# Substitutions in a minibinder against a primase-helicase zinc-binding domain

The target was a primase-helicase zinc-binding domain-containing protein from Pseudomonadota.

Target sequence: MTLREDPRLAEARALPIGEVAERLGIAGLKPPQAIERVGPCPVCGGRDRFGINTARNVYNCRHCGGGDAIALVGLVKGCDFRAALDWLMGAREVETDPAELARRKAAREKEARQRSRQAEAARRNAIAQARAIWHDSRPAEDS

Starting binder: QEYFYSYEEYQEMLRKLNKTFKYIRRLRGGGDDDDDDYYLLGKMYDLMYEYNDPEDFAKALIKIFL

Predicted starting complex, target first:
């Protein structure tokens, strides 16, 4: 099974990072409920070096680095990818209620598809922009 | 199907991703626009999941962003 084919991976990637940050007990992020929230890093401290962006669904710390919700769990709990995925998905997905599980899965798949389509469009634009910037800065422009 | 990545390989891919991100930020003059940083991280992280091989991922990062 590739990482792409693990159903827990797809669901974990779709989890809103703001909710994951709350589950991890991360505090001091301001403004609350904003798209971008900034505050102290839960690992290395500081005043405003850590942030989340709920539209991009990623975090960044200027010292510790950035990533998605799974990487955030790994950062905060000091654990590897498997343990982070188990924390996010395993304890809550052991339930035997198939109707609830199916409903959650369907809702998450819908959101993941929408986000993936928007991310793909944005990725294509960003790649084109990065290539254009690279072309503009080449030595041929000296002429 | 089995995982292509070990957990050690995944951690190395994360390290490479974050190193490349920091390098691109320096090329952009240190970036005081946090939205650009989050956008770039999101793209790079989505790209990471498109590859089954850490070496192919590293080559893709270099080709697209460096």
């Amino acid at each position: 099974m590739t990482l792409r084919e693990d159903p827990r991976l797809a669901e974990a990637r779709a989890l809103p990072i703001g909710e994951v940050a709350e589950r991890l007990g991360i505090a001091g992020l301001k403004p609350p409920q904003a798209i971008e929230r900034v505050g102290p890093c839960p690992v290395c401290g500081g005043r405003d070096r850590f942030g989340i962006n709920t539209a991009r669904n990623v975090y960044n710390c200027r010292h510790c680095g950035g990533g998605d919700a799974i990487a955030l769990v790994g950062l905060v709990k000091g654990c590897d990818f498997r343990a982070a995925l188990d924390w996010l998905m395993g304890a809550r997905e052991v339930e035997t209620d198939p109707a609830e599980l199916a409903r959650r899965k369907a809702a998450r798949e819908k959101e993941a598809r929408q986000r993936s389509r928007q991310a793909e469009a944005a990725r294509r634009n960003a790649i084109a922009q990065a290539r254009a910037i690279w072309h503009d800065s080449r030595p041929a422009e000296d002429s | 199907q089995e995982y292509f990545y070990s957990y050690e390989e995944y951690q190395e891919m994360l390290r490479k991703l974050n190193k490349t991100f920091k390098y691109i930020r320096r090329l952009r003059g240190g970036g005081d626009d946090d939205d650009d940083d989050y956008y770039l991280l999101g793209k790079m992280y989505d790209l990471m999941y498109e590859y089954n091989d850490p070496e192919d991922f590293a080559k893709a990062l270099i080709k697209i962003f460096l």

All structures and binding outcomes here came from computation, not measurement.

## 1. R25F + E50Y

Against the starting binder, the first template, R25F + E50Y sharply lowered predicted affinity. Binder Glu50, in helix 2, had formed a salt bridge with target Arg123 and a backbone hydrogen bond to target Arg4, while binder Arg25 had no steady contact. Tyrosine cannot supply that charge, a possible cost, but the variant had no reliable pose to inspect.

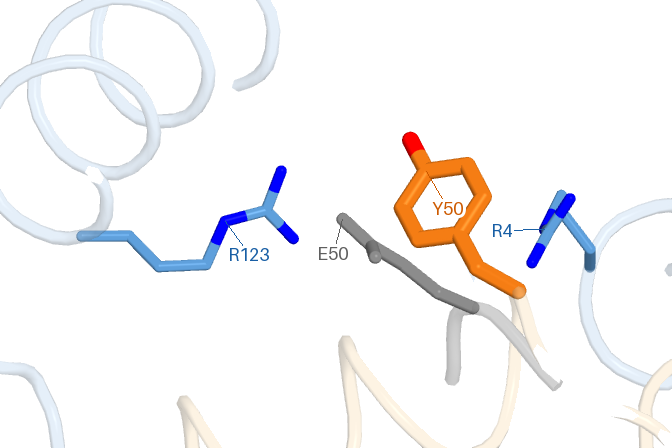
E50Y on the template's pose near target Arg4 and Arg123, with the old side chain gray, the new one orange and target residues blue. Here and below, any dashes link polar atoms that lie close in one sampled model; some don't hold up in repeat predictions, and the text doesn't count them.

## 2. D34E + Y38L

With D34E + Y38L in place, the binder was predicted to bind worse. Its Tyr38, in helix 2, had covered a broad target patch comprising Glu36, Gly51 to Asn53, Arg56 and Val58 to Asn60. Leucine probably offered too little flat surface, though the binding mode was unresolved. Binder loop residue Asp34 had only grazed target Glu36.

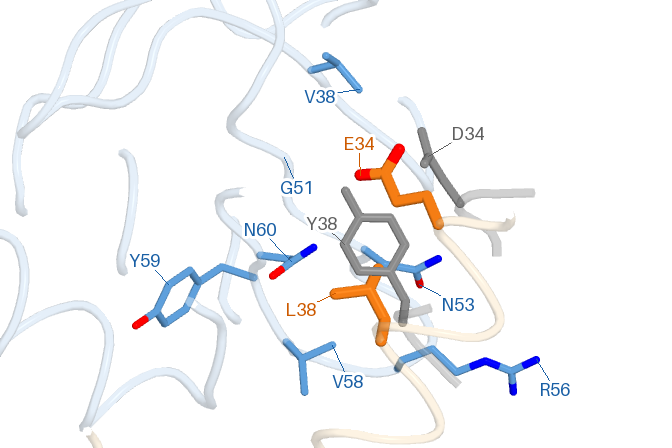
Y38L + D34E on the template's pose near target Asn53, Arg56, Val58 and Tyr59.

## 3. Y7W + I64L

The computed outcome of Y7W + I64L was a loss of binding, with no dependable placement on the target. Binder Tyr7, in helix 1, had rested against target Phe81 and Arg82, whereas binder Ile64 lacked a lasting contact. The larger indole may have fitted poorly.

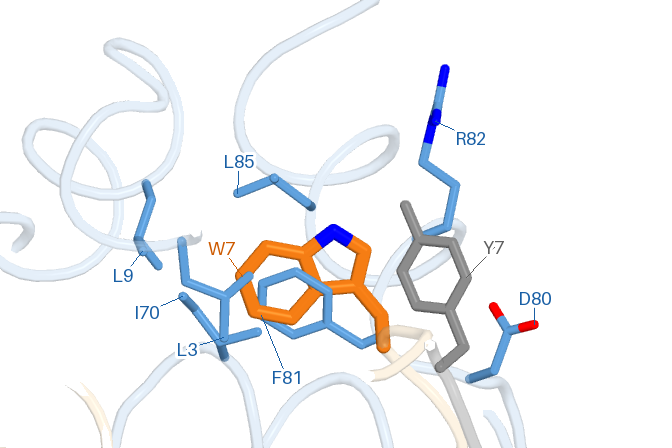
Y7W on the template's pose near target Asp80, Phe81 and Arg82.

## 4. Q1V + Y49K

Relative to the template, Q1V + Y49K greatly reduced predicted affinity and left the pose uncertain. Binder Gln1 had no stable contact, but Tyr49, in helix 2, had packed against target Leu9 and Arg13 and hydrogen-bonded to Asp68. Lysine removed the ring and may have brought positive charge too near that arginine.

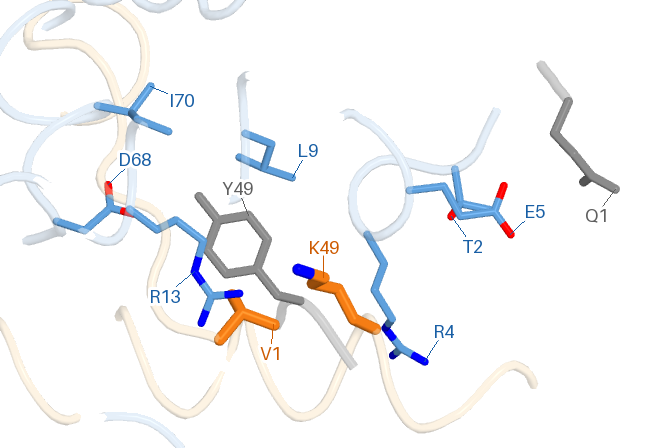
Y49K + Q1V on the template's pose near target Leu9, Arg13 and Asp68.

## 5. Y5L + Q11N + K43R

Carrying Y5L + Q11N + K43R, the binder was expected to bind far worse. Its loop residue Tyr5 had leaned on target Leu3, its Gln11 had brushed target Cys79 to Phe81, and its Lys43 had no regular partner. These modest contacts did not explain so large a loss, and no credible pose emerged.

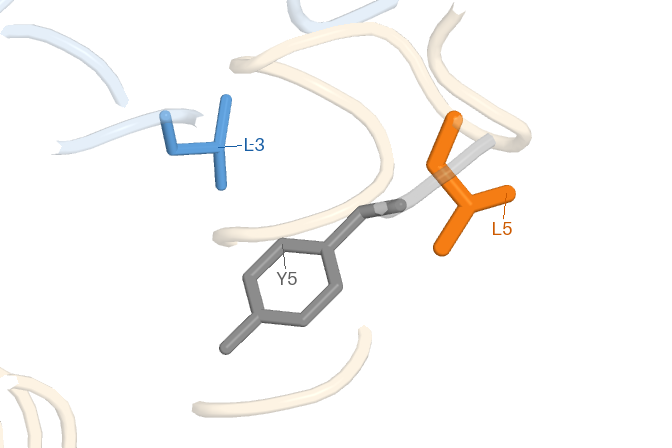
Y5L on the template's pose beside target Leu3.

## 6. Y39L + Y45D

The modelled result of Y39L + Y45D was a large loss of binding, without a settled pose. In binder helix 2, Tyr39 had lain against target Arg56, and Tyr45 against target Gly67 and Asp68. Leucine gave up an aromatic face suited to arginine, while aspartate risked repulsion from Asp68. Either could have mattered.

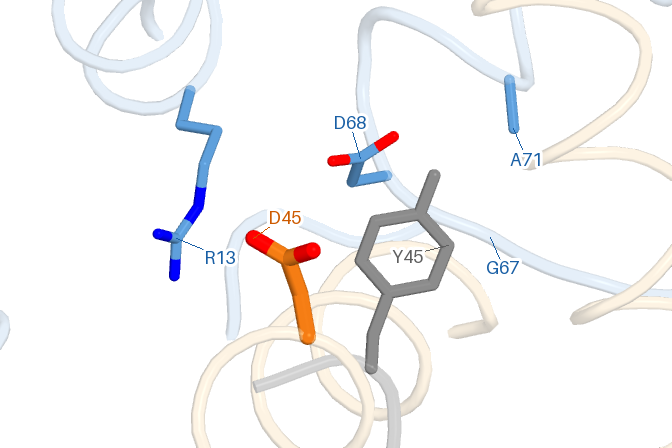
Y45D on the template's pose near target Arg13, Gly67 and Asp68.

## 7. Y7E + Y38F + K43G

Measured against the template's prediction, Y7E + Y38F + K43G lowered computed affinity and gave no trustworthy pose. Glutamate replaced the binder ring beside target Phe81 and Arg82, and glycine may have loosened binder helix 2. Binder position 38 lost only a hydroxyl, but the three effects could not be separated.

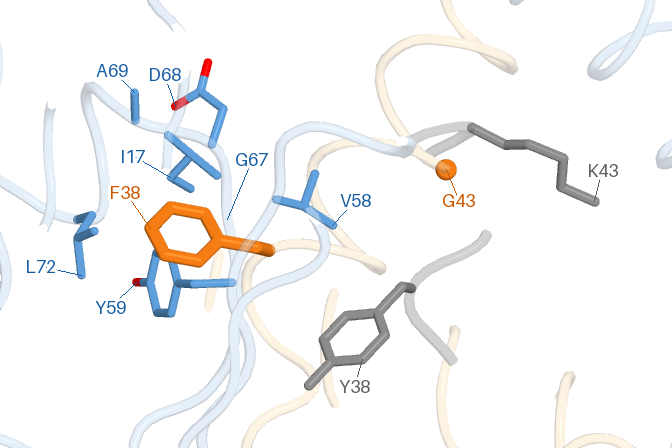
Y38F + K43G on the template's pose near target Val58, Tyr59 and Asp68.

## 8. F4Y + Y5P + Y38F

With F4Y + Y5P + Y38F, the binder was predicted to bind far better, and this variant became the template. In the binder's opening loop, Phe4 had touched target Thr2. In a shifted pose, Tyr4 instead hydrogen-bonded to target Asp6 and packed against Phe81 and Arg82, making use of both hydroxyl and ring. Binder Pro5 kept the contact with target Leu3 and added Met1, perhaps also stiffening the loop.

Binder Phe38 retained the old tyrosine's patch except for target Glu36, and binder Asp35 gained a hydrogen bond to target Asn53. Since Y38F had also appeared in variant 7, the loop changes were an attractive, though unproven, explanation.

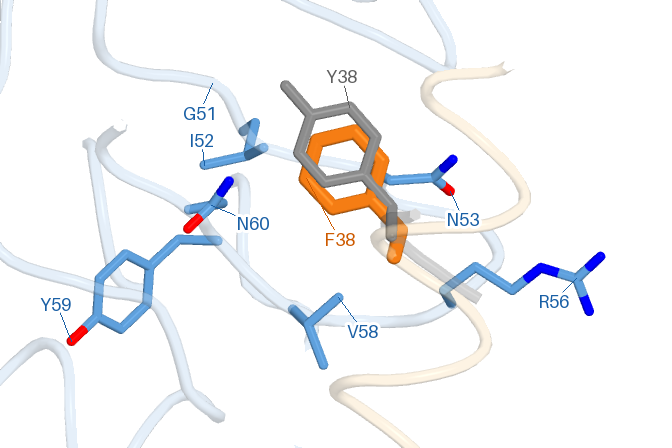
Y38F near target Asn53, Arg56, Val58 and Tyr59, with the old binder laid onto the new pose.

## 9. D37Y + Y45S

The predicted outcome of D37Y + Y45S was a steep loss of binding. Binder Asp37, in helix 2, had no steady contact, whereas Tyr37 packed against and hydrogen-bonded to target Asn60. Binder Ser45 exchanged the tyrosine's contacts with target Gly66 to Asp68 and Ala71 for a hydrogen bond to Arg13. As the pose moved, binder Phe38 lost target Tyr59 and binder Asp35 lost target Asn53. The new bonds may have come at the expense of that patch.

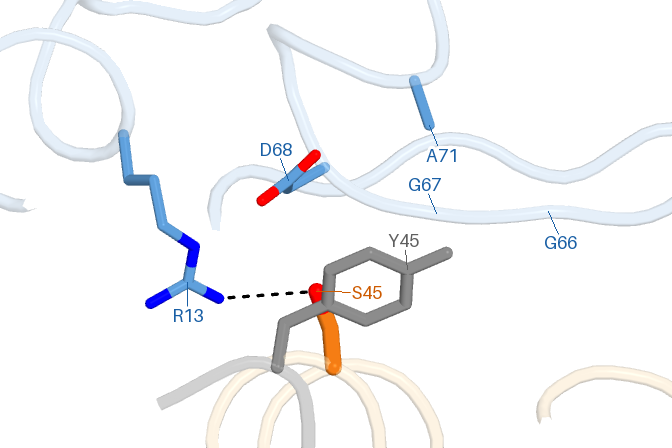
Y45S near target Arg13, Gly66, Gly67, Asp68 and Ala71.

## 10. Y7F + D34S

With the template as the baseline, Y7F + D34S left predicted affinity about level, and neither was kept. Binder Tyr7 had by now moved to target Gly78 to Asp80, and Phe7 held Cys79 and Asp80, suggesting that the hydroxyl was dispensable. Binder Ser34 replaced a like-charge encounter with target Glu36 by a hydrogen bond, without evident net benefit.

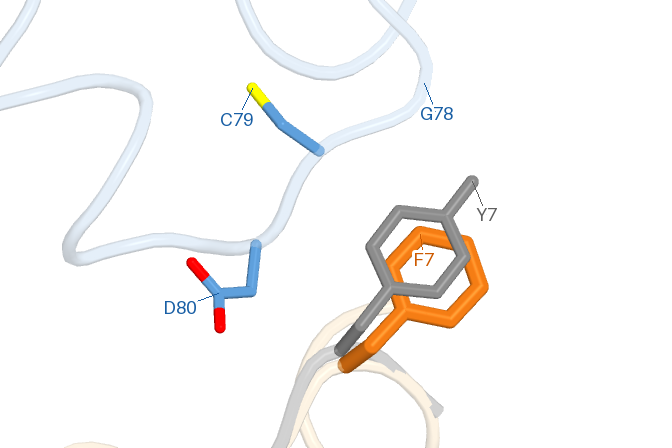
Y7F near target Gly78, Cys79 and Asp80, with the old binder laid onto the new pose.

## 11. Y4K + F38M + Y49I

Bearing Y4K + F38M + Y49I, the binder was expected to bind much worse and could not be placed reliably. Three of its rings disappeared together: Tyr4 from target Asp6, Phe81 and Arg82, Phe38 from the patch around target Val58, and Tyr49 from target Leu3, Leu9, Arg13 and Asp68. The replacements probably could not reproduce that broad packing.

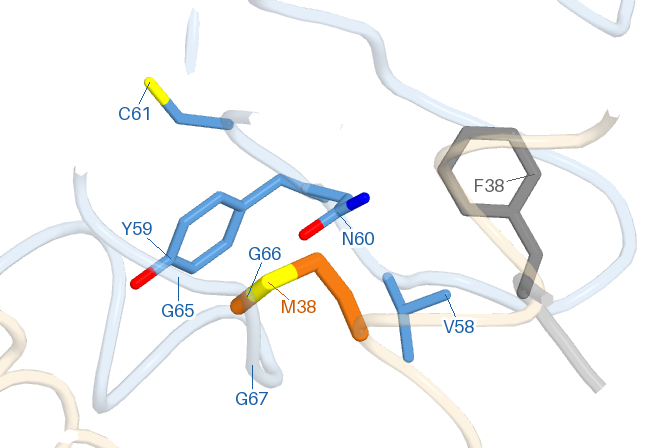
F38M on the template's pose near target Val58, Tyr59 and Asn60.

## 12. L17M + G42A

The computed result of L17M + G42A was no real change in binding, so the template stood. Neither leucine nor methionine at binder position 17 held a contact. In binder helix 2, Gly42 had grazed target Val58, and Ala42 also skimmed Arg13 and Arg56. There appeared to be room for a methyl group, but little reward.

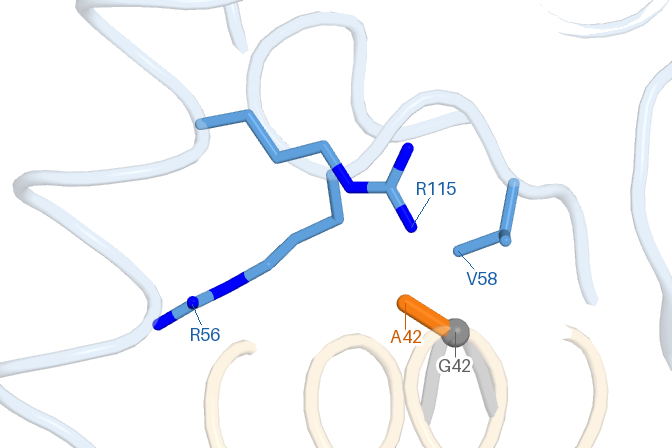
G42A near target Arg56 and Val58, with the old binder laid onto the new pose.

## 13. K19E + E55L

Compared with the template, K19E + E55L lowered predicted affinity. Binder position 19 had no lasting contact in either form. Binder Glu55, in helix 3, had brushed target Ala119 and Arg123, which Leu55 no longer did. In the altered pose, binder Tyr4 gained a hydrogen bond to target Arg8, while binder Asp35 lost its bond to target Asn53. The contacts offered only a weak explanation.

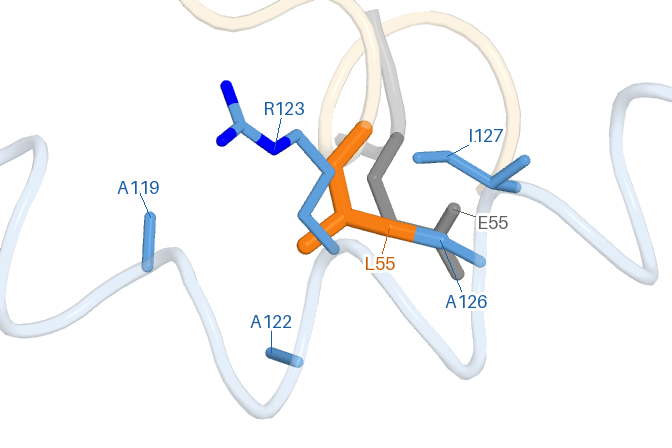
E55L near target Ala119 and Arg123, with the old binder laid onto the new pose.

## 14. Y7M + K19L + Y49I

With Y7M + K19L + Y49I in place, the binder was predicted to bind far worse, in no definite pose. Methionine removed the binder ring beside target Gly78 to Asp80, and isoleucine could not donate the hydrogen bond from binder Tyr49 to target Asp68. This was another large loss involving position 49, though again not in isolation.

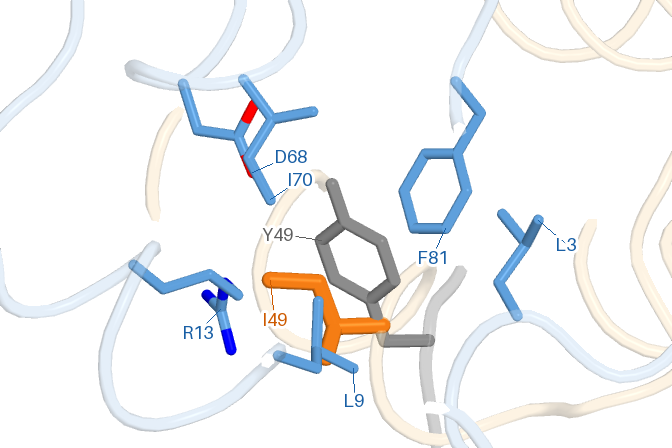
Y49I on the template's pose near target Leu3, Leu9, Arg13 and Asp68.

## 15. Y3Q + M13V + A58S

The modelled outcome of Y3Q + M13V + A58S was a heavy loss of binding. Binder Met13, in helix 1, had packed against target Met1 and Leu3, and binder Tyr3 had grazed Met1. None of the new residues held a contact, and binder Tyr4 slipped off target Arg82 while binder Asp35 lost target Asn53. Valine's shorter reach and weaker helix preference may have contributed.

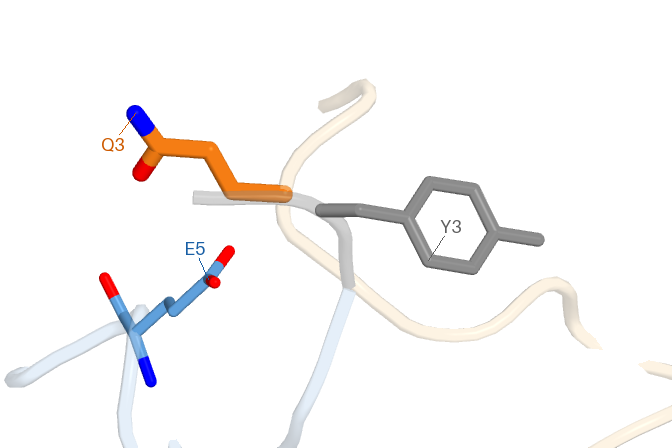
Y3Q near target Glu5, with the old binder laid onto the new pose.

## 16. Y10M + K19R

Against the template, Y10M + K19R sharply reduced predicted affinity, leaving no convincing pose. Binder Tyr10, in helix 1, had packed against target Asp80 and Phe81. Because K19R conserved charge at a position without steady contact, losing the ring was the likelier cause.

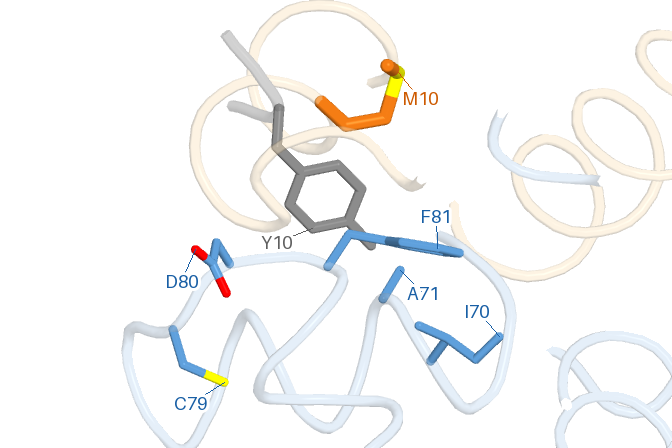
Y10M on the template's pose near target Ala71, Asp80 and Phe81.

## 17. M13F + L27R + L41F

Given M13F + L27R + L41F, the binder was expected to bind far worse, and its position was unresolved. Binder Met13 had met target Met1 and Leu3, binder Leu41 had fitted against target Asn60 and Gly66, and binder Leu27 had no regular contact. Rigid rings may have crowded sites that accommodated aliphatic chains.

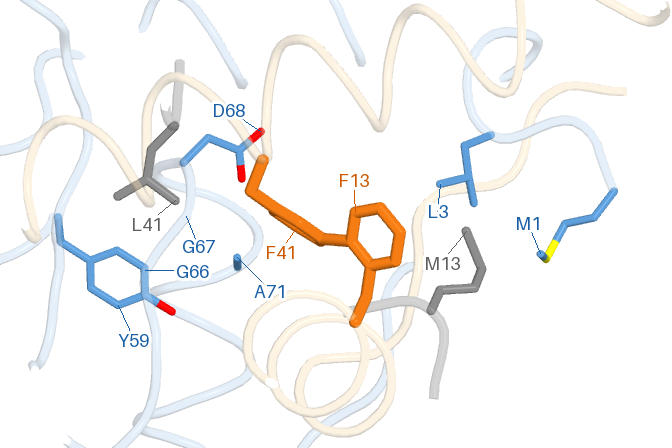
M13F + L41F on the template's pose near target Met1, Leu3 and Gly66.

## 18. D34S + Y45S

The predicted outcome of D34S + Y45S was a gain in binding, and both substitutions were kept. Binder Ser34 only grazed target Glu36 but removed the like-charge pairing. Binder Ser45 gave up the tyrosine's hydrogen bond to the target Gly66 backbone and packed only against Asp68. The pose shifted, bringing binder Tyr4 onto target Leu3 and Leu85 and letting binder Tyr10 hydrogen-bond to the backbone of target Ala71.

The smaller side chain may have allowed this reseating, since the Leu85 and Ala71 contacts also appeared in variant 9. Yet Y45S had accompanied a large predicted loss there, and D34S no change in variant 10, so the benefit seemed to depend on context.

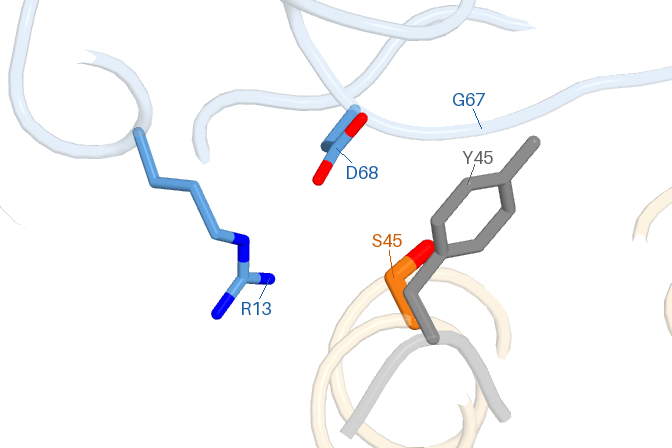
Y45S near target Arg13, Gly67 and Asp68, with the old binder laid onto the new pose.

## What the target wanted from a binder

Variant 18 was the best design, carrying F4Y + Y5P + D34S + Y38F + Y45S. It had a confidently modelled interface and was predicted to bind far better than the starting binder.

Final binder: QEYYPSYEEYQEMLRKLNKTFKYIRRLRGGGDDSDDDFYLLGKMSDLMYEYNDPEDFAKALIKIFL

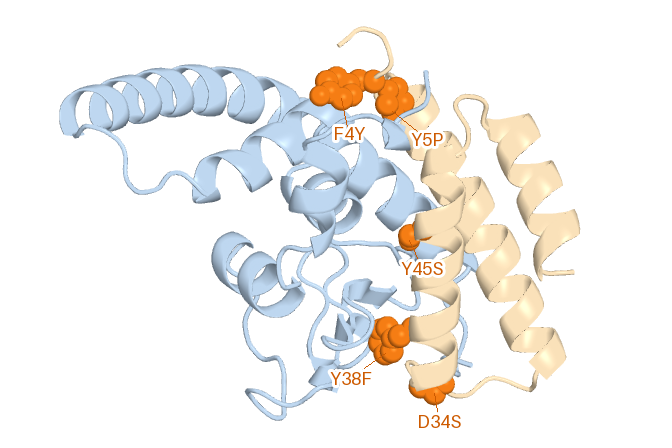
The final complex, with the target pale blue, the binder pale orange and the side chains that differ from the start as orange spheres.

The predictions favored aromatic binder residues at a few sites. Tyr4, Tyr10 and Tyr49 gathered around target Phe81, with hydrogen bonds to target Asp6 and Arg8, the Ala71 backbone, and Asp68, respectively. Phe38 covered the target patch around Val58 and needed no hydroxyl, while position 7 accepted tyrosine or phenylalanine. Proline suited position 5 beside target Leu3, and leucine suited position 41 beside target Gly66.

The favored design also paired binder Asp35, Asp46 and Glu50 with target Arg56, Arg13 and Arg4, respectively. Small, neutral serines at binder positions 34 and 45, near target Glu36 and Asp68, helped as a pair.

The predictions disfavored variants with nonaromatic residues at binder positions 4, 7, 10, 38 or 49, added bulk at 7, 13, 37 or 41, valine at 13, or aspartate at 45. Every variant combined substitutions, so these preferences remained inferences.